The target was a STAS domain-containing protein from Geobacteraceae.

Target sequence: MGKKVFVNKANITLEGPLTVERAKELHLLLVERLDGMPEQAGGAAIDLCRVDDIDACGCQLLALFLENLKRRGAAPMLTAAPAAVRERIVTLGFGELLALQPEP

Starting minibinder sequence: SVSEEEFWANMGNVDGGIPVIVFILQNAESEEERIKAVEKALRKLKRKYKKDPKKYKARAEEFISIVEGFDFEDEEFRERLKKAIEELKKAL

Predicted starting complex, target first:
Amino acid sequence: MGKKVFVNKANITLEGPLTVERAKELHLLLVERLDGMPEQAGGAAIDLCRVDDIDACGCQLLALFLENLKRRGAAPMLTAAPAAVRERIVTLGFGELLALQPEP
Amino acid sequence: SVSEEEFWANMGNVDGGIPVIVFILQNAESEEERIKAVEKALRKLKRKYKKDPKKYKARAEEFISIVEGFDFEDEEFRERLKKAIEELKKAL
Repeated sequence: MGKKVFVNKANITLEGPLTVERAKELHLLLVERLDGMPEQAGGAAIDLCRVDDIDACGCQLLALFLENLKRRGAAPMLTAAPAAVRERIVTLGFGELLALQPEP
Repeated sequence: SVSEEEFWANMGNVDGGIPVIVFILQNAESEEERIKAVEKALRKLKRKYKKDPKKYKARAEEFISIVEGFDFEDEEFRERLKKAIEELKKAL
């Protein structure tokens, strides 16, 4: 009898401003999400649809979060970023580092 | 926690090791730590900008805006910082 392997996907939702004013809170939130995701064998979608602002601090924290997920074996991806947030990420020079996907 | 230490340990693997300057300004234990972080970030940002101006111009401008808005207690550092920022602005 063969063992079934299930591909787990995590959906991580972020909301509100990803900016300097929330840096301490964002850091704690991201660490909590890492603590809740032991080894992963699948994708992790980081949904940005409810994010309404981002600055360089937010971009750096996100990049660190993605790197931590990669180091734990997950395949993280940012999804559903609003147009203004996507443009800000690109303008700040984080487009490649954060691997933004084309969205409608 | 281990996740907290792991989170920051990956800074060197991301963003060329440029510190998250605003986080450090808000959470450092002392003015001296804040000063060290700003000076380290300035050195790295200037180096990265020289190699890839298009990638780092807007980031440098935001860094300047954040640091100029922060109330450092050390008057001598304020003067050094003002000069260093002026030089960075000329390079942008």

Every structure and binding effect described here was predicted by computation, not measured.

The first candidate carried F7T, in the binder's first helix, and its predicted hold on the target was far looser. F7 had nestled among target residues H27, L30, V31, L61, L64 and F65, with its backbone hydrogen-bonded to target N68. With threonine, the binder could not be placed reliably. A small polar side chain probably could not stand in for a phenyl ring in this largely hydrophobic pocket. The starting design remained the reference, the one to build on and compare against.

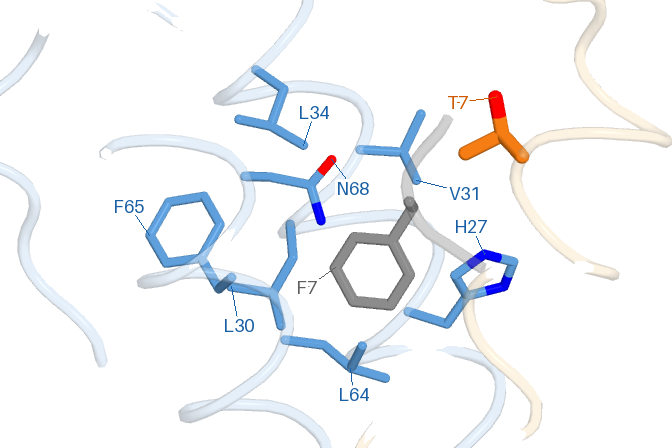
F7T laid onto the reference pose, with the old side chain gray, the new one orange, and target residues including H27, V31, L64 and F65 blue. These views use one predicted model apiece and draw its polar contacts as dashes; the discussion ignores those that don't recur across predictions.

With V14Y, in the loop after the first helix, predicted affinity fell. Valine had touched target A63, L64, E67 and L97. Tyrosine kept A63 and L97 and hydrogen-bonded to target Q60, but binder D15 and P19 lost their own bonds to Q60. The bulky ring seemed to gain its bond at the expense of the surrounding loop.

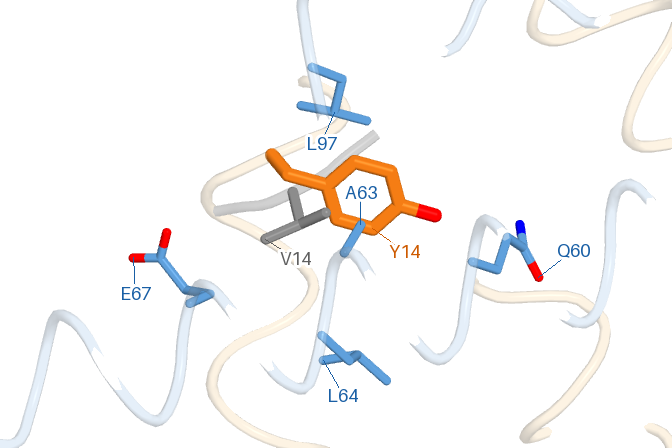
V14Y beside target Q60, A63, L64, E67 and L97.

Under R59M, in the fourth helix, computed affinity moved downward. Methionine lay against target F94 as arginine had, so that contact did not explain the decline. A shift in the binder's loop may have mattered: it gained contact with target C57, while binder D15 and P19 lost their hydrogen bonds to target Q60.

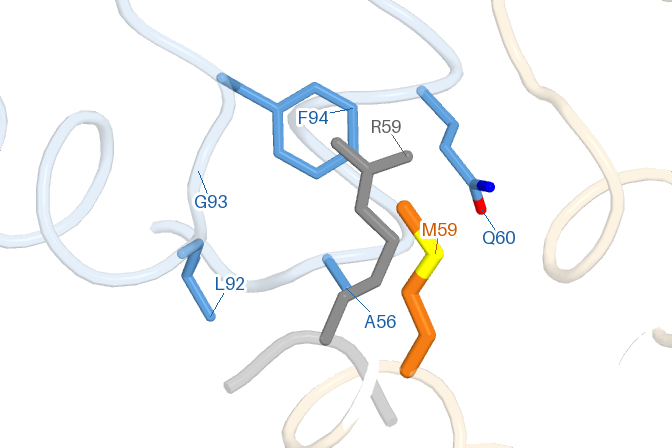
R59M near target A56, Q60, L92, G93 and F94.

For V14I, back in the loop, modelled binding went down. Isoleucine met the same target residues as valine, A63, L64, E67 and L97, and binder N10 even gained a hydrogen bond to target R71. The contacts offered no clear cause, although both replacements at this position hinted at little tolerance for anything larger than valine.

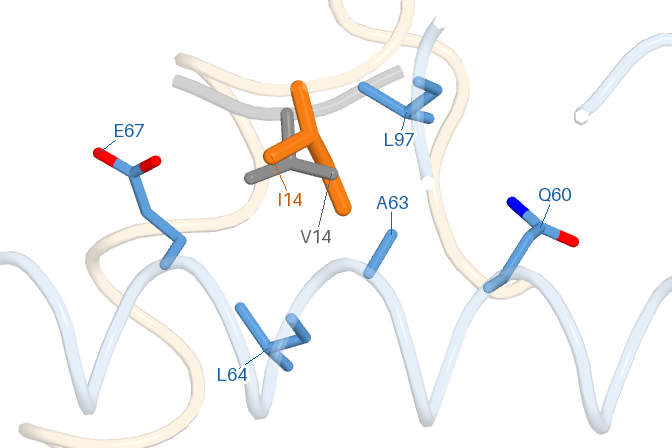
V14I among target Q60, A63, L64, E67 and L97.

The next change was Q26E, in the second helix, and the predicted hold was tighter. Glutamine had hydrogen-bonded to the backbone of target V20. Glutamate instead rested against target K24 and H27 and hydrogen-bonded to H27, its negative charge plausibly suiting the nearby lysine. Elsewhere, binder I66 reached target V20, while some contacts lapsed, including the bond from binder N10 to target N68. This candidate became the reference, and E26 was carried forward.

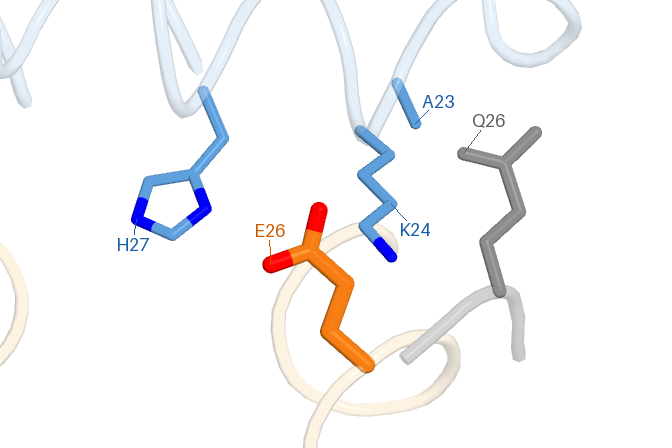
Q26E with target A23, K24 and H27, the old binder laid onto the new pose.

With F7R, the binder's expected affinity fell sharply. In the new reference, F7 occupied the same pocket and also reached target L34. The arginine candidate yielded no trustworthy arrangement of the complex, so its contacts could not be read. Burying a charge among leucines and valine was probably too costly.

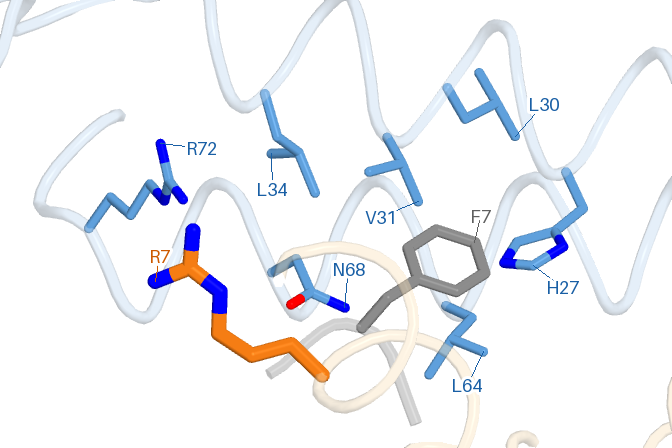
F7R laid onto the reference pose, near target H27, L30, V31, L34, L64 and R72.

Under F7L, modelled affinity moved steeply downward. Leucine retained target H27, L34 and L64 and the backbone bond to target N68, but no longer reached target L30, V31, L61 or F65. Being hydrophobic was apparently not enough, since the smaller, branched side chain covered less of the pocket than the flat ring had.

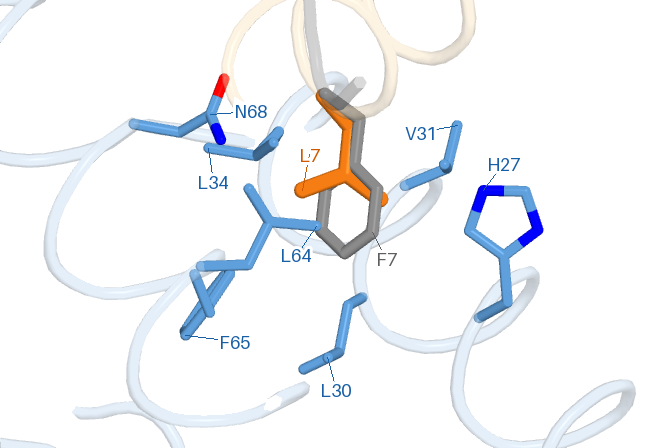
F7L among target H27, L30, V31, L34, L64, F65 and N68.

For E4L, early in the first helix, predicted binding went down a long way. Glutamate had only grazed target H27 and V31, whereas leucine settled against both and against target L28. However, binder S3 lost its hydrogen bond to target R72, and binder D15 lost its bond to target Q60 and its contact with target F94. These losses may have outweighed the added local packing.

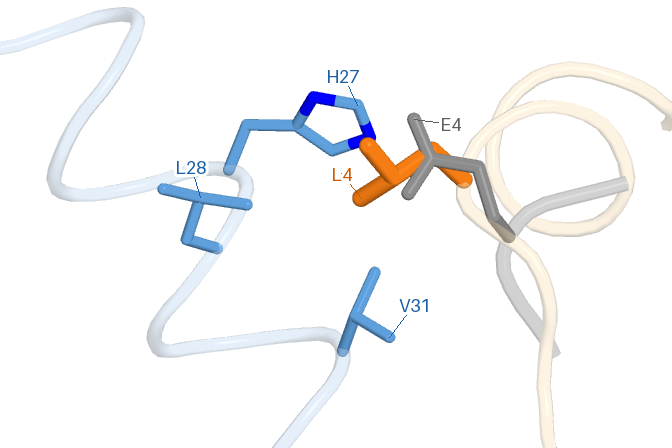
E4L beside target H27, L28 and V31.

The following candidate carried F7Y, and its computed hold was much looser. Tyrosine preserved most of phenylalanine's contacts, gave up target L34 and added a hydrogen bond to the backbone of target L61. The contacts alone did not account for so large a drop. One possibility was that the new bond did not repay the cost of fitting a hydroxyl into a snug, nonpolar pocket.

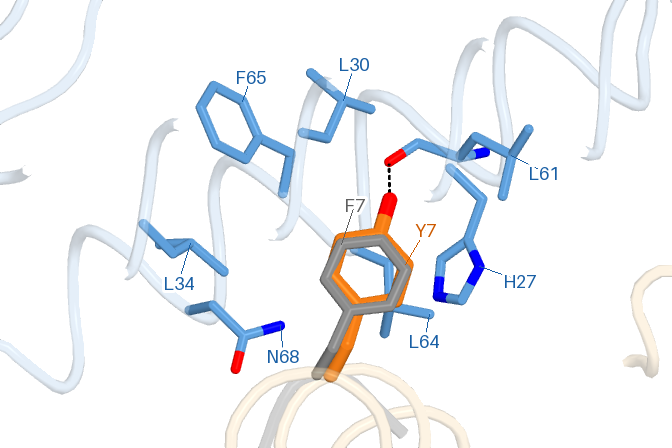
F7Y among target H27, L30, L34, L61, L64, F65 and N68.

With E6Q, in the first helix, predicted affinity fell. Glutamate had formed a salt bridge with target R72, while glutamine merely brushed target R72 and N68. Because the two side chains are similar in size, the missing negative charge was the likeliest cause, though the binder's loop contacts also shifted.

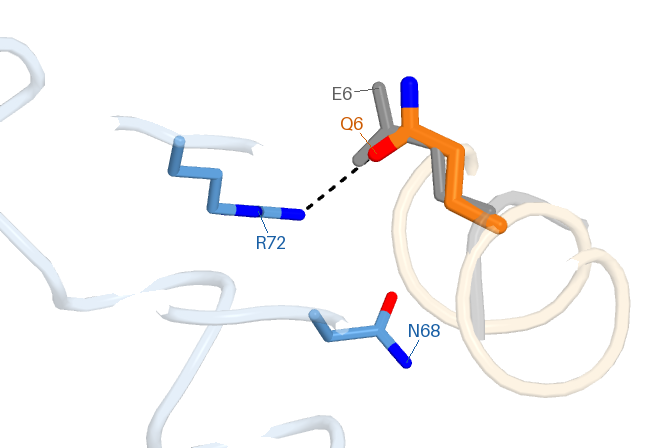
E6Q next to target N68 and R72.

Under K55E, in the fourth helix, expected affinity moved far downward. Lysine had made only glancing contact with target L92, G93 and E96, yet with glutamate no dependable placement of the binder emerged. Reversing the charge may have turned attraction to target E96 into repulsion, an effect that needs no close packing.

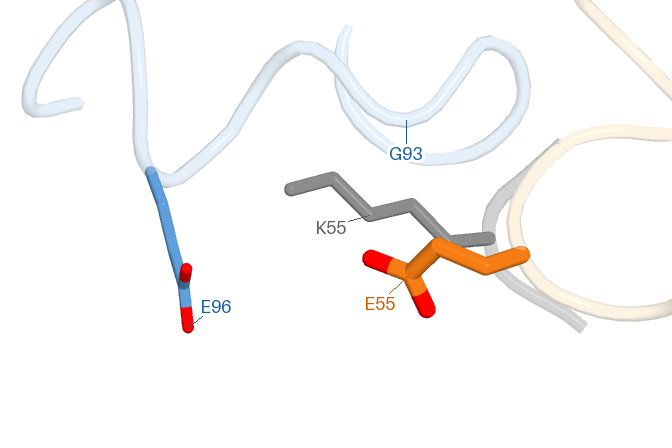
K55E laid onto the reference pose, near target G93 and E96.

For M11W, in the first helix, computed binding went down. Methionine had leaned on target L64, which tryptophan scarcely reached despite its size, and no other contacts changed. The rigid ring perhaps could not follow the surface as a flexible chain could.

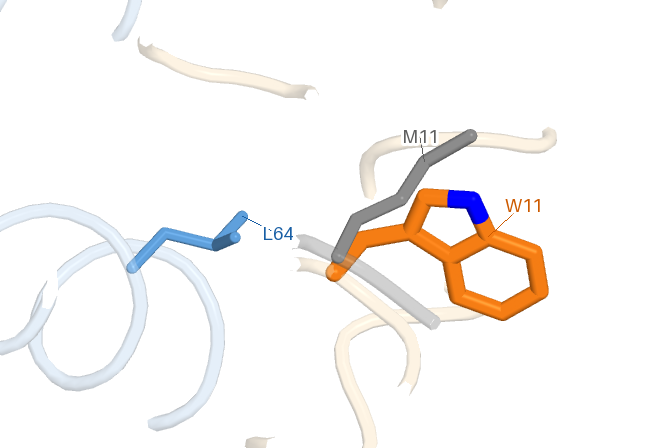
M11W beside target L64.

Next came P19F, in the loop, and the modelled hold was far looser. Phenylalanine kept proline's backbone hydrogen bond to target Q60 and also pressed against that residue. Binder D15, however, lost its bond to target Q60 and its contact with target F94. Proline restricts the backbone, so it may have held the loop in a shape that positioned its neighbors.

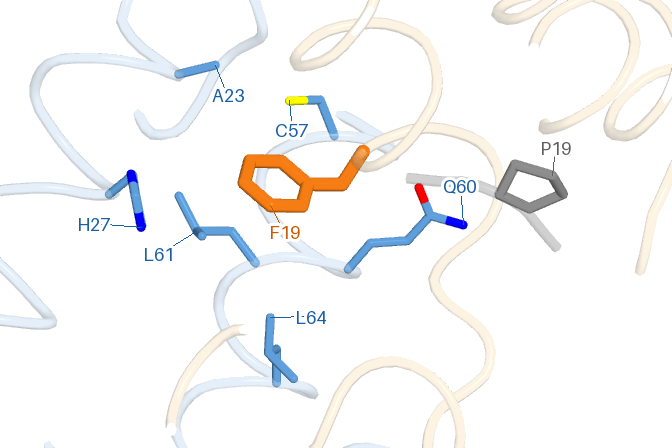
P19F near target H27, C57, Q60, L61 and L64, the old binder laid onto the new pose.

With A58Q, in the fourth helix, predicted affinity dropped. Alanine had sat against target T91, and glutamine met target L92 instead. The binder's loop gained contact with target C57, but its D15 and P19 lost their bonds to target Q60. The longer side chain may have nudged the binder into a less favorable position.

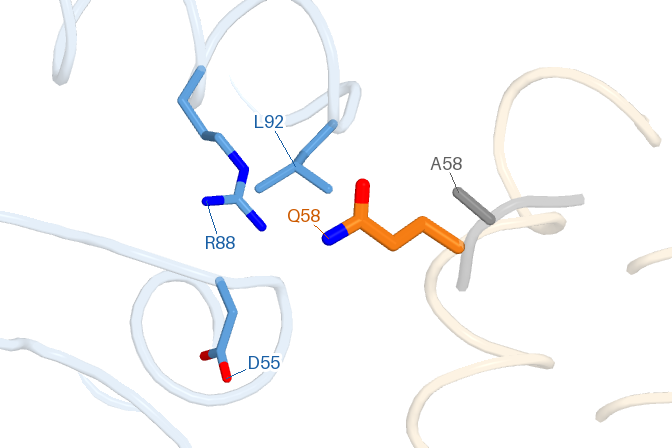
A58Q with target D55, R88 and L92, the old binder laid onto the new pose.

Under E26Y, in the second helix, computed affinity moved sharply downward. Tyrosine still lay against target K24 and H27, but lacked glutamate's charge and its hydrogen bond to H27. Binder E62 also lost its bond to the backbone of target A56. Together with Q26E, this suggested that the site rewarded a carboxylate more than contact alone.

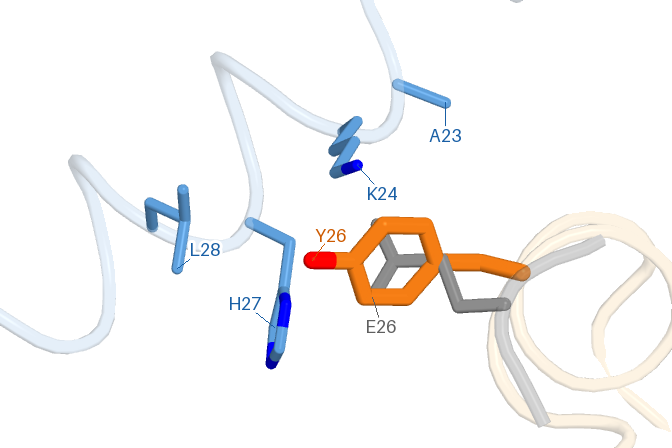
E26Y beside target A23, K24, H27 and L28.

For D15S, in the loop, modelled binding went down greatly. Aspartate had hydrogen-bonded to target Q60 and touched target F94. Serine bonded to Q60 through its backbone and no longer reached F94, while binder P19 lost its own bond to Q60. The aspartate side chain therefore seemed to help anchor the loop.

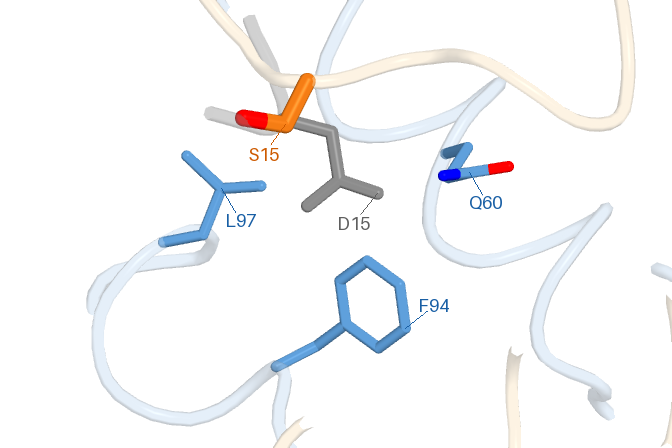
D15S near target Q60, F94 and L97.

The next change was E62D, in the fourth helix, and the predicted hold was much tighter. Aspartate preserved glutamate's salt bridge with target R88, its hydrogen bond to the backbone of target A56, and its contacts with target A56 and L92. It no longer pressed against the negatively charged target D55, although it remained close, and binder D15 gained contact with target Q60. The shorter side chain probably eased repulsion while keeping the useful interactions. This candidate became the reference.

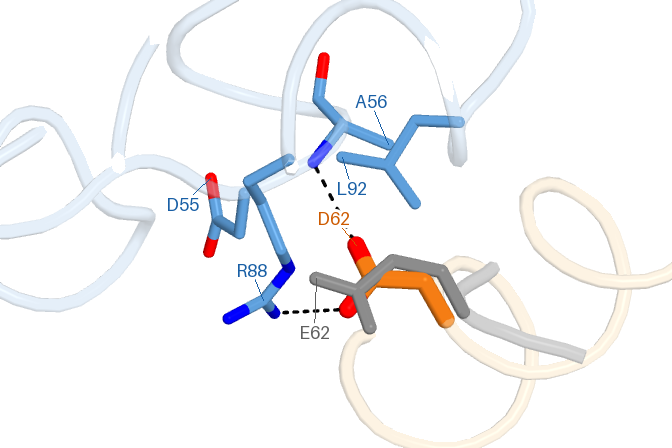
E62D among target D55, A56, R88 and L92.

That candidate, combining Q26E and E62D, was the best overall. Its interface was modelled with confidence, and it was predicted to bind far better than the starting design.

Final minibinder sequence: SVSEEEFWANMGNVDGGIPVIVFILENAESEEERIKAVEKALRKLKRKYKKDPKKYKARAEDFISIVEGFDFEDEEFRERLKKAIEELKKAL

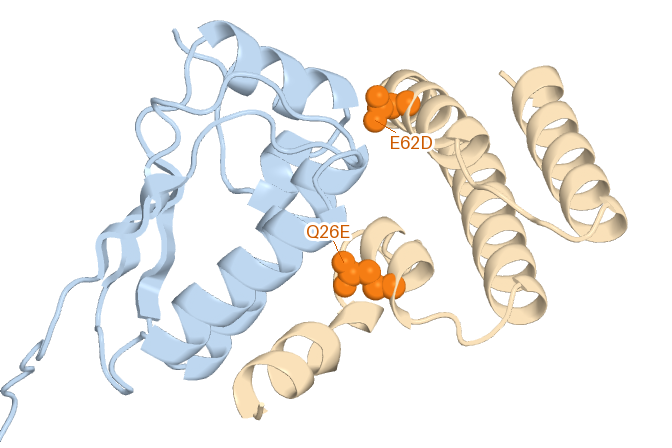
The whole final complex, with the target pale blue, the binder pale orange, and the side chains from Q26E and E62D as orange spheres.

The predictions favored a hydrophobic anchor supported by well-placed charges. The anchor was phenylalanine at binder position 7, in the pocket around target L30, V31, L34, L61, L64 and F65, where threonine, arginine, leucine and even tyrosine fared far worse. The preferred acidic residues on the binder were E6 facing target R72, E26 beside target K24 and H27, and the short D62, which reached target R88 without pressing on target D55. Near target E96, binder position 55 favored lysine over an acid.

In the binder's loop, the predictions favored a compact V14 against target A63 and L64, with D15 and the backbone of P19 bonded to target Q60. Many weaker candidates disturbed those bonds, even through distant replacements. The predictions also argued against leucine at binder position 4, methionine at 59, and added bulk at 11, 14, 19 or 58: extra local contact did not appear to pay when it unsettled the existing polar interactions.